# Designing a nanobody against an oxidoreductase-like domain

The target is an oxidoreductase-like domain-containing protein from Betaproteobacteria.

Target sequence: MFPSVASAHERFAALRQRLAERGISFRAPPPEPTTCCGRGCSGCVWEGWYAAAGWWCEDAEAVLSEG

Starting nanobody, numbered sequentially along the chain: EVQLVESGGGVVQPGGSLRLSCAASGFTDDDYIEYWYRQAAGIERELIASILNTGRISYVKSVKGRFTISRDNSENTMYLQMNSLRAEDTGLYYCAKLTRSEDYYSPEGLEELLYWGQGTLVTVSS

Predicted complex (target, then binder):
Amino acid sequence: MFPSVASAHERFAALRQRLAERGISFRAPPPEPTTCCGRGCSGCVWEGWYAAAGWWCEDAEAVLSEG
Amino acid sequence: EVQLVESGGGVVQPGGSLRLSCAASGFTDDDYIEYWYRQAAGIERELIASILNTGRISYVKSVKGRFTISRDNSENTMYLQMNSLRAEDTGLYYCAKLTRSEDYYSPEGLEELLYWGQGTLVTVSS
């Protein structure tokens, strides 16, 4: 879904601004993981973070489009 | 209450096979990731495989081609088929689950959002 951690944070900020402009209370985006399971592995906790980031953005977009 | 219970661990010779199960109960979210982790003595717990509710599967290089993760949605059970087992595969195997629920977002880090099982021991010895 996201090409980088930075792009996910940019998306979080954009959505949080739109939520704030409409006065909508919404949960914080998922925090970045504090560890990685090892170098060169594709199954580290960052994959979980990207999934949670996607879910957060989908939920935020859904709330914003209800209006 | 939510619960993850691993089973299927045991003692096996090198080159052998085991199938681990992770039975999930009490979870209500349709969006989730389920994981297998393992921990050898003196080593940090390492992620080895994952499966999303969408069916997307990932493996670390050391197990790819030897281990197969799968899920039976009707039984809410995840499996890890382990083939061509080696001495370095010895360790305590955990299943873990990340769900979409708002209750699981926290400032402590993503690993603290995971639900964990208690582990099942796999010993590969000659």

All structures here are computer models, and the binding effects are predicted from them rather than measured.

## Trial 1: Asp31Asn/Tyr59Arg/Glu102Tyr/Tyr105His

The starting nanobody is the parent, the design to beat. Its Asp31 rests against target Trp55, and Tyr59 makes a backbone hydrogen bond to target Ser42. Glu102 and Tyr105 only graze target Arg27 and Ala28, respectively.

Computed binding goes down sharply. The variant cannot be placed reliably on the target, so its contacts offer no explanation.

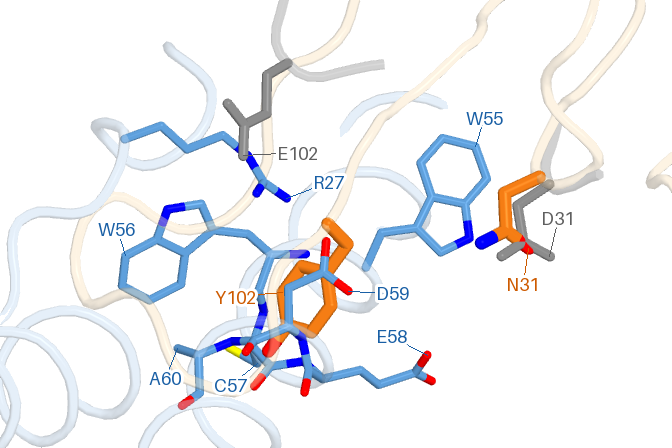
Asp31Asn and Glu102Tyr overlaid on the parent's pose, with old side chains gray, new ones orange and target residues, including Arg27, Trp55 and Asp59, blue. Throughout, dashed lines are the polar contacts of just the one model drawn; the discussion ignores those that don't recur across predictions.

## Trial 2: Asp31Pro/Tyr32Asp/Tyr105Phe/Leu110Phe

Asp31 and, faintly, Tyr32 in CDR1 meet target Trp55. In CDR3, Tyr105 skims target Ala28, while Leu110 nestles against target Pro33, Gly48 and Trp49.

The variant comes out behind in the prediction, with an uncertain binding position. Proline may distort CDR1, or phenylalanine may fit poorly where leucine sat.

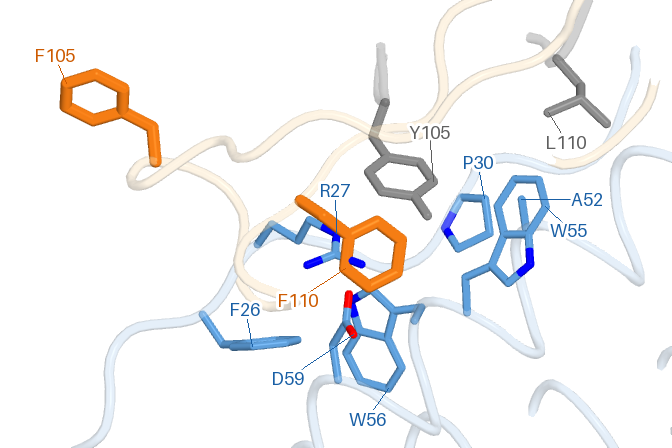
Leu110Phe and Tyr105Phe on the parent's pose, with target Arg27, Pro30 and Trp55.

## Trial 3: Ser50Tyr/Arg100Ile/Tyr105His/Leu110His

Arg100 in CDR3 lies against target Trp55 and forms salt bridges with target Glu58 and Asp59. Leu110 covers the patch around target Trp49, while Ser50 and Tyr105 brush target Glu47 and Ala28.

Predicted affinity is much lower, and no dependable pose emerges. Isoleucine cannot pair with the acidic residues, and histidine is more polar than leucine. Either could contribute.

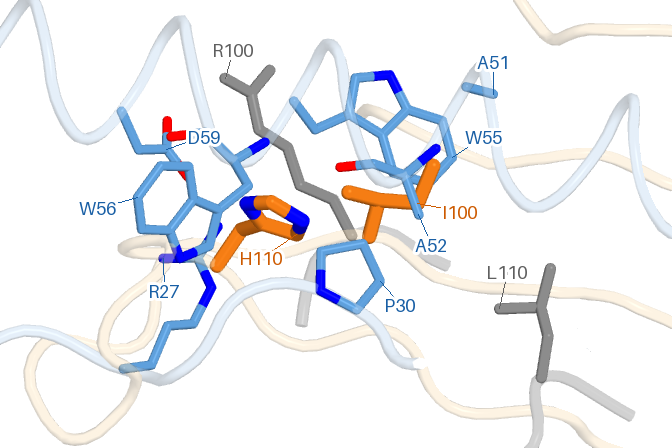
Leu110His and Arg100Ile on the parent's pose, with target Ala52, Trp55 and Asp59.

## Trial 4: Tyr32Val/Ser58Asp/Tyr59Gln/Glu111Asn

Ser58 in CDR2 hydrogen-bonds to target Glu47, and Tyr59 has its backbone bond to target Ser42. Glu111 in CDR3 hydrogen-bonds to target Thr35 and leans on target Val45. Tyr32 grazes target Trp55.

The set is predicted to be damaging, and its placement is unresolved. One plausible cost is repulsion between the new Asp58 and target Glu47.

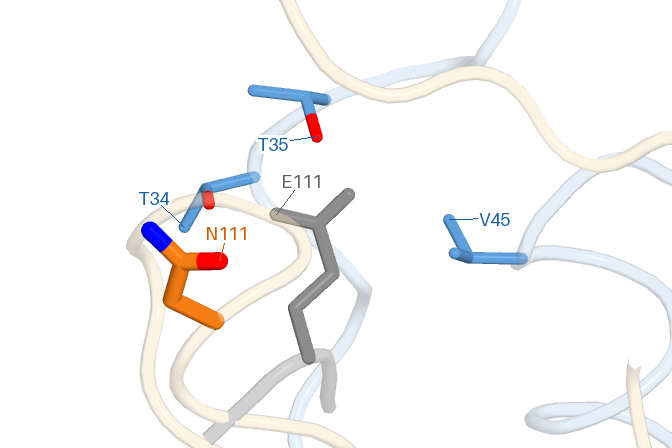
Glu111Asn on the parent's pose, with target Thr34, Thr35 and Val45.

## Trial 5: Tyr32Val/Ile33Arg/Tyr35Phe/Arg100Met

Ile33 in CDR1 sits on the target's helical face at Gly48, Ala51 and Trp55, which Tyr32 and Tyr35 touch lightly. Arg100 engages target Trp55, Glu58 and Asp59.

Computed binding drops steeply, leaving no trustworthy contacts. The set puts a charge at a nonpolar surface and removes one beside an acidic surface, and both are probably unfavorable.

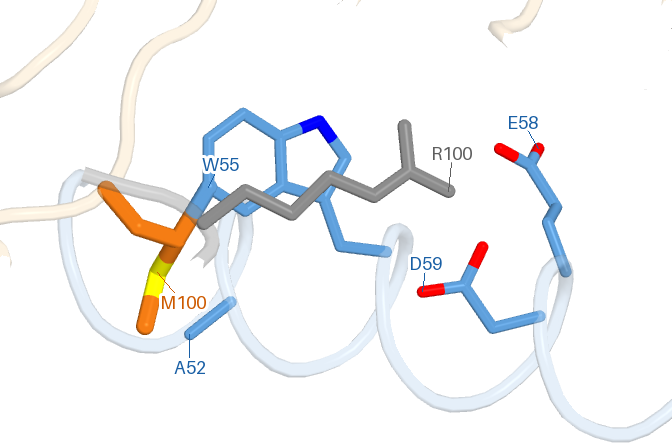
Arg100Met with target Ala52, Trp55, Glu58 and Asp59.

## Trial 6: Glu102Gly/Gly109Asn/Glu111Asp/Glu112Ala

Within CDR3, Glu102 skims target Arg27, and Gly109 skims the target loop at Pro31, Glu32 and Thr34. Glu111 contacts target Thr35 and Val45, whereas Glu112 has no consistent partner.

The substitutions are predicted to be tolerated, with about the same binding, so the parent stays. Asn109 gains a hydrogen bond to target Thr34. The shorter Asp111 keeps the bond to target Thr35 but loses the Val45 contact. Gain and loss may cancel.

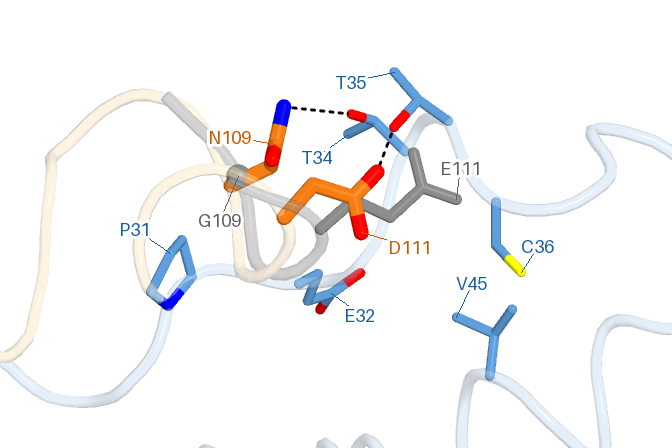
Gly109Asn and Glu111Asp with target Thr34, Thr35 and Val45.

## Trial 7: Tyr59Ser/Leu98Val/Arg100Pro/Leu110Lys

Leu98 in CDR3 presses on target Gly48 and Trp55. Arg100 pairs with the target's acidic residues, Leu110 meets target Trp49, and Tyr59 bonds to target Ser42.

This variant falls far behind in the prediction and has no reliable pose. Proline forfeits the salt bridges and restricts the backbone, while lysine brings charge to a nonpolar patch, so several costs may add up.

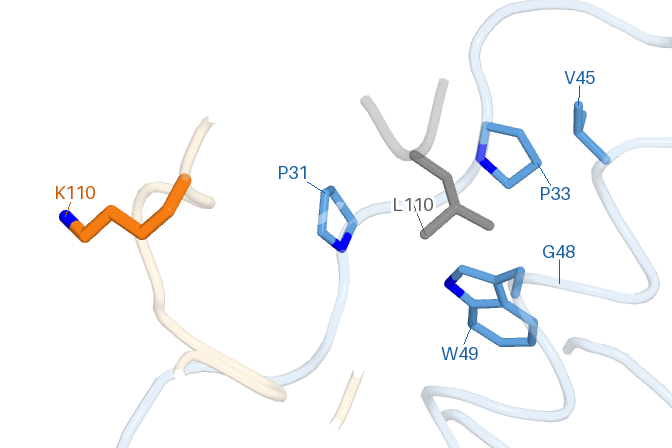
Leu110Lys on the parent's pose, with target Pro33, Gly48 and Trp49.

## Trial 8: Arg100Val/Tyr105Gln/Ser106His/Gly109Ala

Here only Arg100 has substantial contacts, with target Trp55, Glu58 and Asp59. The others brush the target loop between Ala28 and Thr34.

Predicted affinity is far lower, and the complex is poorly defined. Losing arginine is the leading suspect, since variants carrying isoleucine, methionine or proline there also fare badly, though none isolates it.

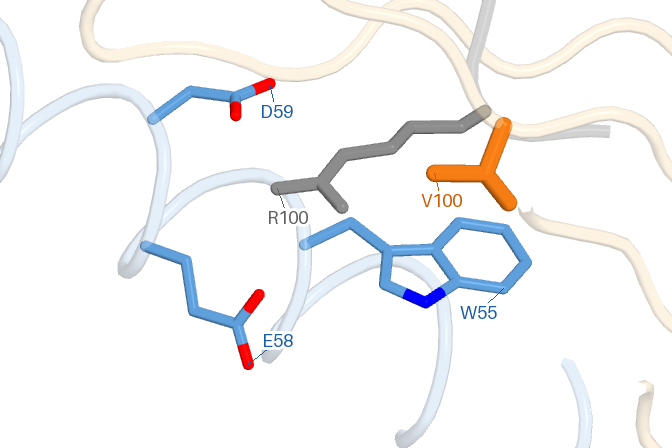
Arg100Val on the parent's pose, with target Trp55, Glu58 and Asp59.

## Trial 9: Tyr35Arg/Tyr105Leu/Leu110Asp/Glu111Gly

Leu110 and Glu111 together span target Pro33, Thr35, Val45, Gly48 and Trp49. Tyr35 and Tyr105 make glancing contact with target Gly48 and Ala28.

Computed binding goes down, with no clear docking position. Aspartate is probably costly to bury where leucine sat, and glycine has no side chain to offer target Thr35.

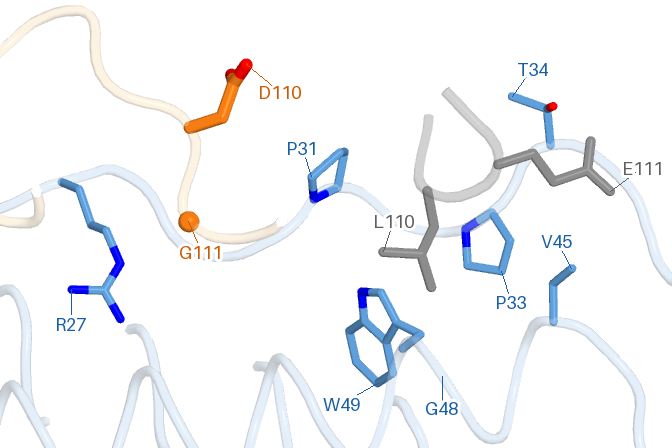
Leu110Asp and Glu111Gly on the parent's pose, with target Pro33, Val45 and Trp49.

## Trial 10: Ser50Lys/Ser58Gln/Leu98Thr/Glu108Thr

Both serines face target Glu47, Ser50 loosely and Ser58 through a hydrogen bond. Leu98 contacts target Gly48 and Trp55, and Glu108 grazes target Thr34.

The combination is predicted to be very damaging. Lysine near glutamate looks attractive, but no dependable structure supports a salt bridge. It may crowd the site, or Thr98 may cover the tryptophan poorly.

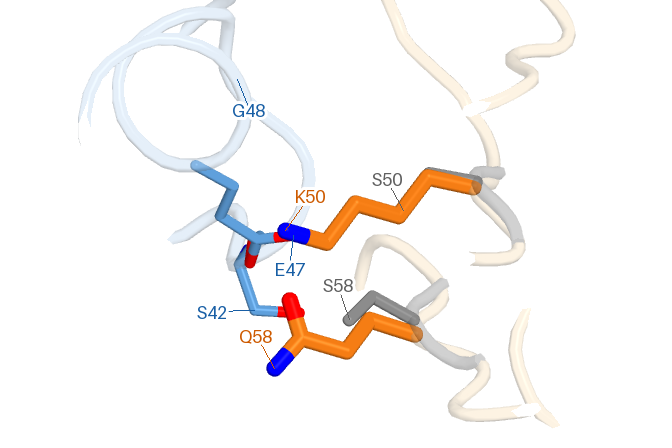
Ser50Lys and Ser58Gln on the parent's pose, with target Ser42, Glu47 and Gly48.

## Trial 11: Thr99Phe/Tyr105Asp/Leu110Ala/Glu111Val

Thr99 and Tyr105 just reach target Trp55 and Ala28. Leu110 lies against target Pro33, Gly48 and Trp49, and Glu111 bonds to target Thr35.

In the prediction, the variant comes out far behind, and its contacts remain uncertain. Alanine likely leaves the nonpolar patch underfilled, and valine's side chain cannot hydrogen-bond.

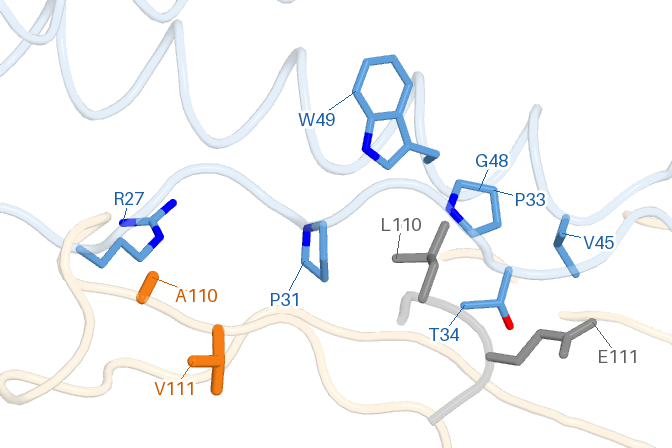
Leu110Ala and Glu111Val on the parent's pose, with target Pro33, Val45 and Trp49.

## Trial 12: Tyr32Phe/Ile33Pro/Tyr35Asn/Gly109Ile

Ile33 rests on target Gly48, Ala51 and Trp55, flanked by the lighter contacts of Tyr32 and Tyr35. Gly109 skirts the target loop near Thr34.

Predicted affinity is lower, and the model settles on no convincing arrangement. Proline may disturb the backbone facing the helix, or isoleucine may be too bulky beside the loop.

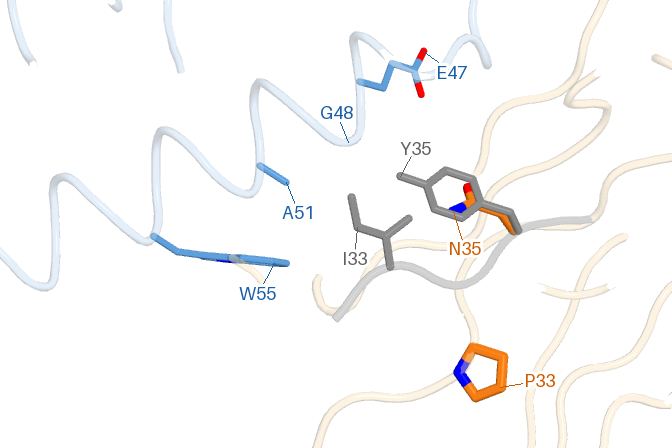
Ile33Pro and Tyr35Asn on the parent's pose, with target Gly48, Ala51 and Trp55.

## Trial 13: Asp31Tyr/Ser50Arg/Pro107Leu/Glu111Asp

Asp31 contacts target Trp55, Ser50 brushes target Glu47, and Glu111 meets target Thr35 and Val45. Pro107 has no lasting contact.

Computed binding goes down, and the pose is in doubt. Asp111 appears in the tolerated set of trial 6, which shifts suspicion elsewhere. Tyrosine, lysine and arginine at position 50 all occur in losing variants, suggesting limited room there.

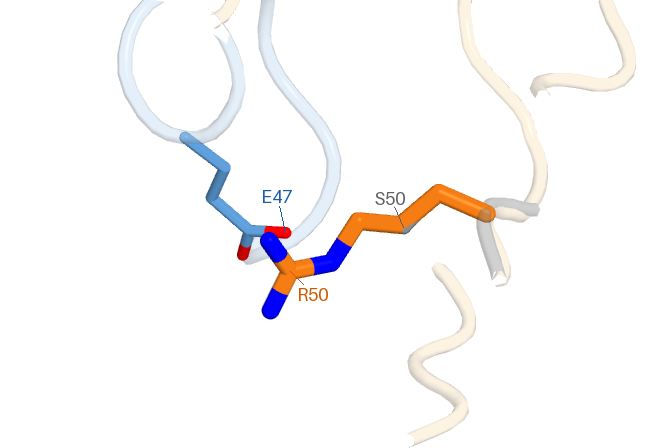
Ser50Arg on the parent's pose, with target Glu47.

## Trial 14: Leu52Tyr/Glu102Ser/Tyr104Phe/Gly109Ser

Leu52 in CDR2 and Tyr104 in CDR3 have no consistent target partner. Glu102 grazes target Arg27, and Gly109 grazes target Pro31, Glu32 and Thr34.

Computed binding goes up sharply, and this variant becomes the parent. Tyr52 hydrogen-bonds to the backbone of target Gly48, and Ser109 settles against target Thr34. Ser102 still only skims target Arg27, and Phe104 stays unengaged.

Unchanged residues also gain contacts: Asp103 with target Arg27, Pro107 with target Pro31, and Leu110 through a backbone-to-backbone hydrogen bond with that same proline. Tyrosine's reach and hydroxyl probably suit the exposed backbone at a glycine, and CDR3 may seat better, but no single substitution can be credited.

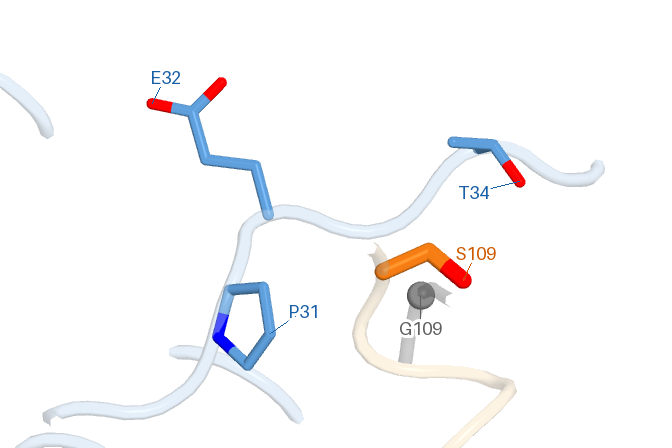
Gly109Ser with target Pro31, Glu32 and Thr34.

## Trial 15: Ser102Leu/Asp103Tyr/Ser109Gly/Leu114Gln

In the new parent, Asp103 and, faintly, Ser102 meet target Arg27. Ser109 rests on target Thr34, and Leu114 has no regular partner.

Predicted affinity is much lower, with no reliable placement, and the parent is kept. Restoring glycine may loosen CDR3 at the target loop, or the larger residues may crowd target Arg27.

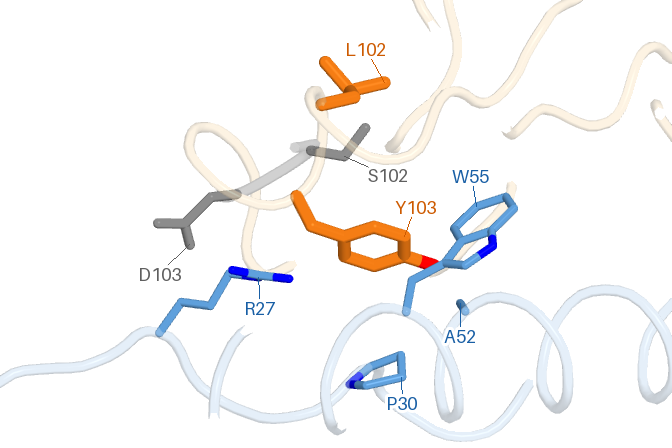
Asp103Tyr and Ser102Leu with target Arg27, Pro30, Ala52 and Trp55.

## Trial 16: Asp103Leu/Phe104Ala/Pro107Ala/Leu114Phe

Asp103 lies against target Arg27 and Pro107 against target Pro31. Neither Phe104 nor Leu114 engages the target consistently.

The set is predicted to be advantageous and is carried forward. Leu103 keeps the contact with target Arg27, adds a backbone hydrogen bond to it, and reaches target Ala52 and Trp55. Ala104 and Ala107 only brush target Arg27 and Pro31, Phe114 stays unengaged, and Leu113 loses a contact with target Pro30. Leucine's added nonpolar coverage plausibly outweighs the losses, although it is not tested alone.

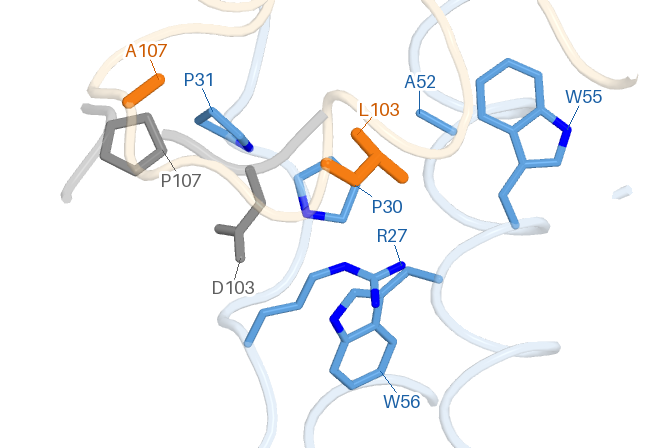
Asp103Leu and Pro107Ala with target Arg27, Pro31, Ala52 and Trp55.

## The resulting design

The best design is that of trial 16, carrying Leu52Tyr/Glu102Ser/Asp103Leu/Tyr104Ala/Pro107Ala/Gly109Ser/Leu114Phe. Its predicted affinity is far higher than the starting nanobody's, and its interface is modelled with moderate confidence.

Final sequence: EVQLVESGGGVVQPGGSLRLSCAASGFTDDDYIEYWYRQAAGIERELIASIYNTGRISYVKSVKGRFTISRDNSENTMYLQMNSLRAEDTGLYYCAKLTRSSLAYSAESLEELFYWGQGTLVTVSS

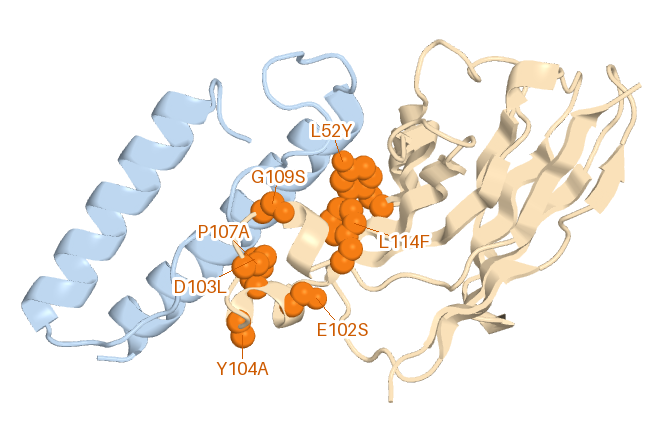
The whole final complex, with the target pale blue, the binder pale orange and side chains that differ from the start as orange spheres.

## What this target wants from a binder

The predictions favor nonpolar coverage of the target's helical face, with polar partners around it. Binder Ile33, Leu98 and Leu103 supply aliphatic side chains around target Trp55, which Asp31 also touches. Position 100 appears to need arginine's length and positive charge to lie against that ring and reach target Glu58 and Asp59. In CDR2, Tyr52 bonds to the backbone of target Gly48, while Arg56 pairs with target Glu47.

Along the target loop, the models favor leucine at binder position 110, against target Pro33 and Trp49. Beside it, they favor a small polar residue at 109 for target Thr34 and an acidic hydrogen-bond acceptor at 111 for target Thr35. Framework Tyr37 and Leu47 add contacts with target Thr35, Cys44 and Val45.

The predictions argue against replacing binder Arg100 or Leu110, putting charge or proline at 33, shrinking Leu98, enlarging Ser50 or removing the acid at 111. Because every trial changes several residues together, each of these preferences remains an inference.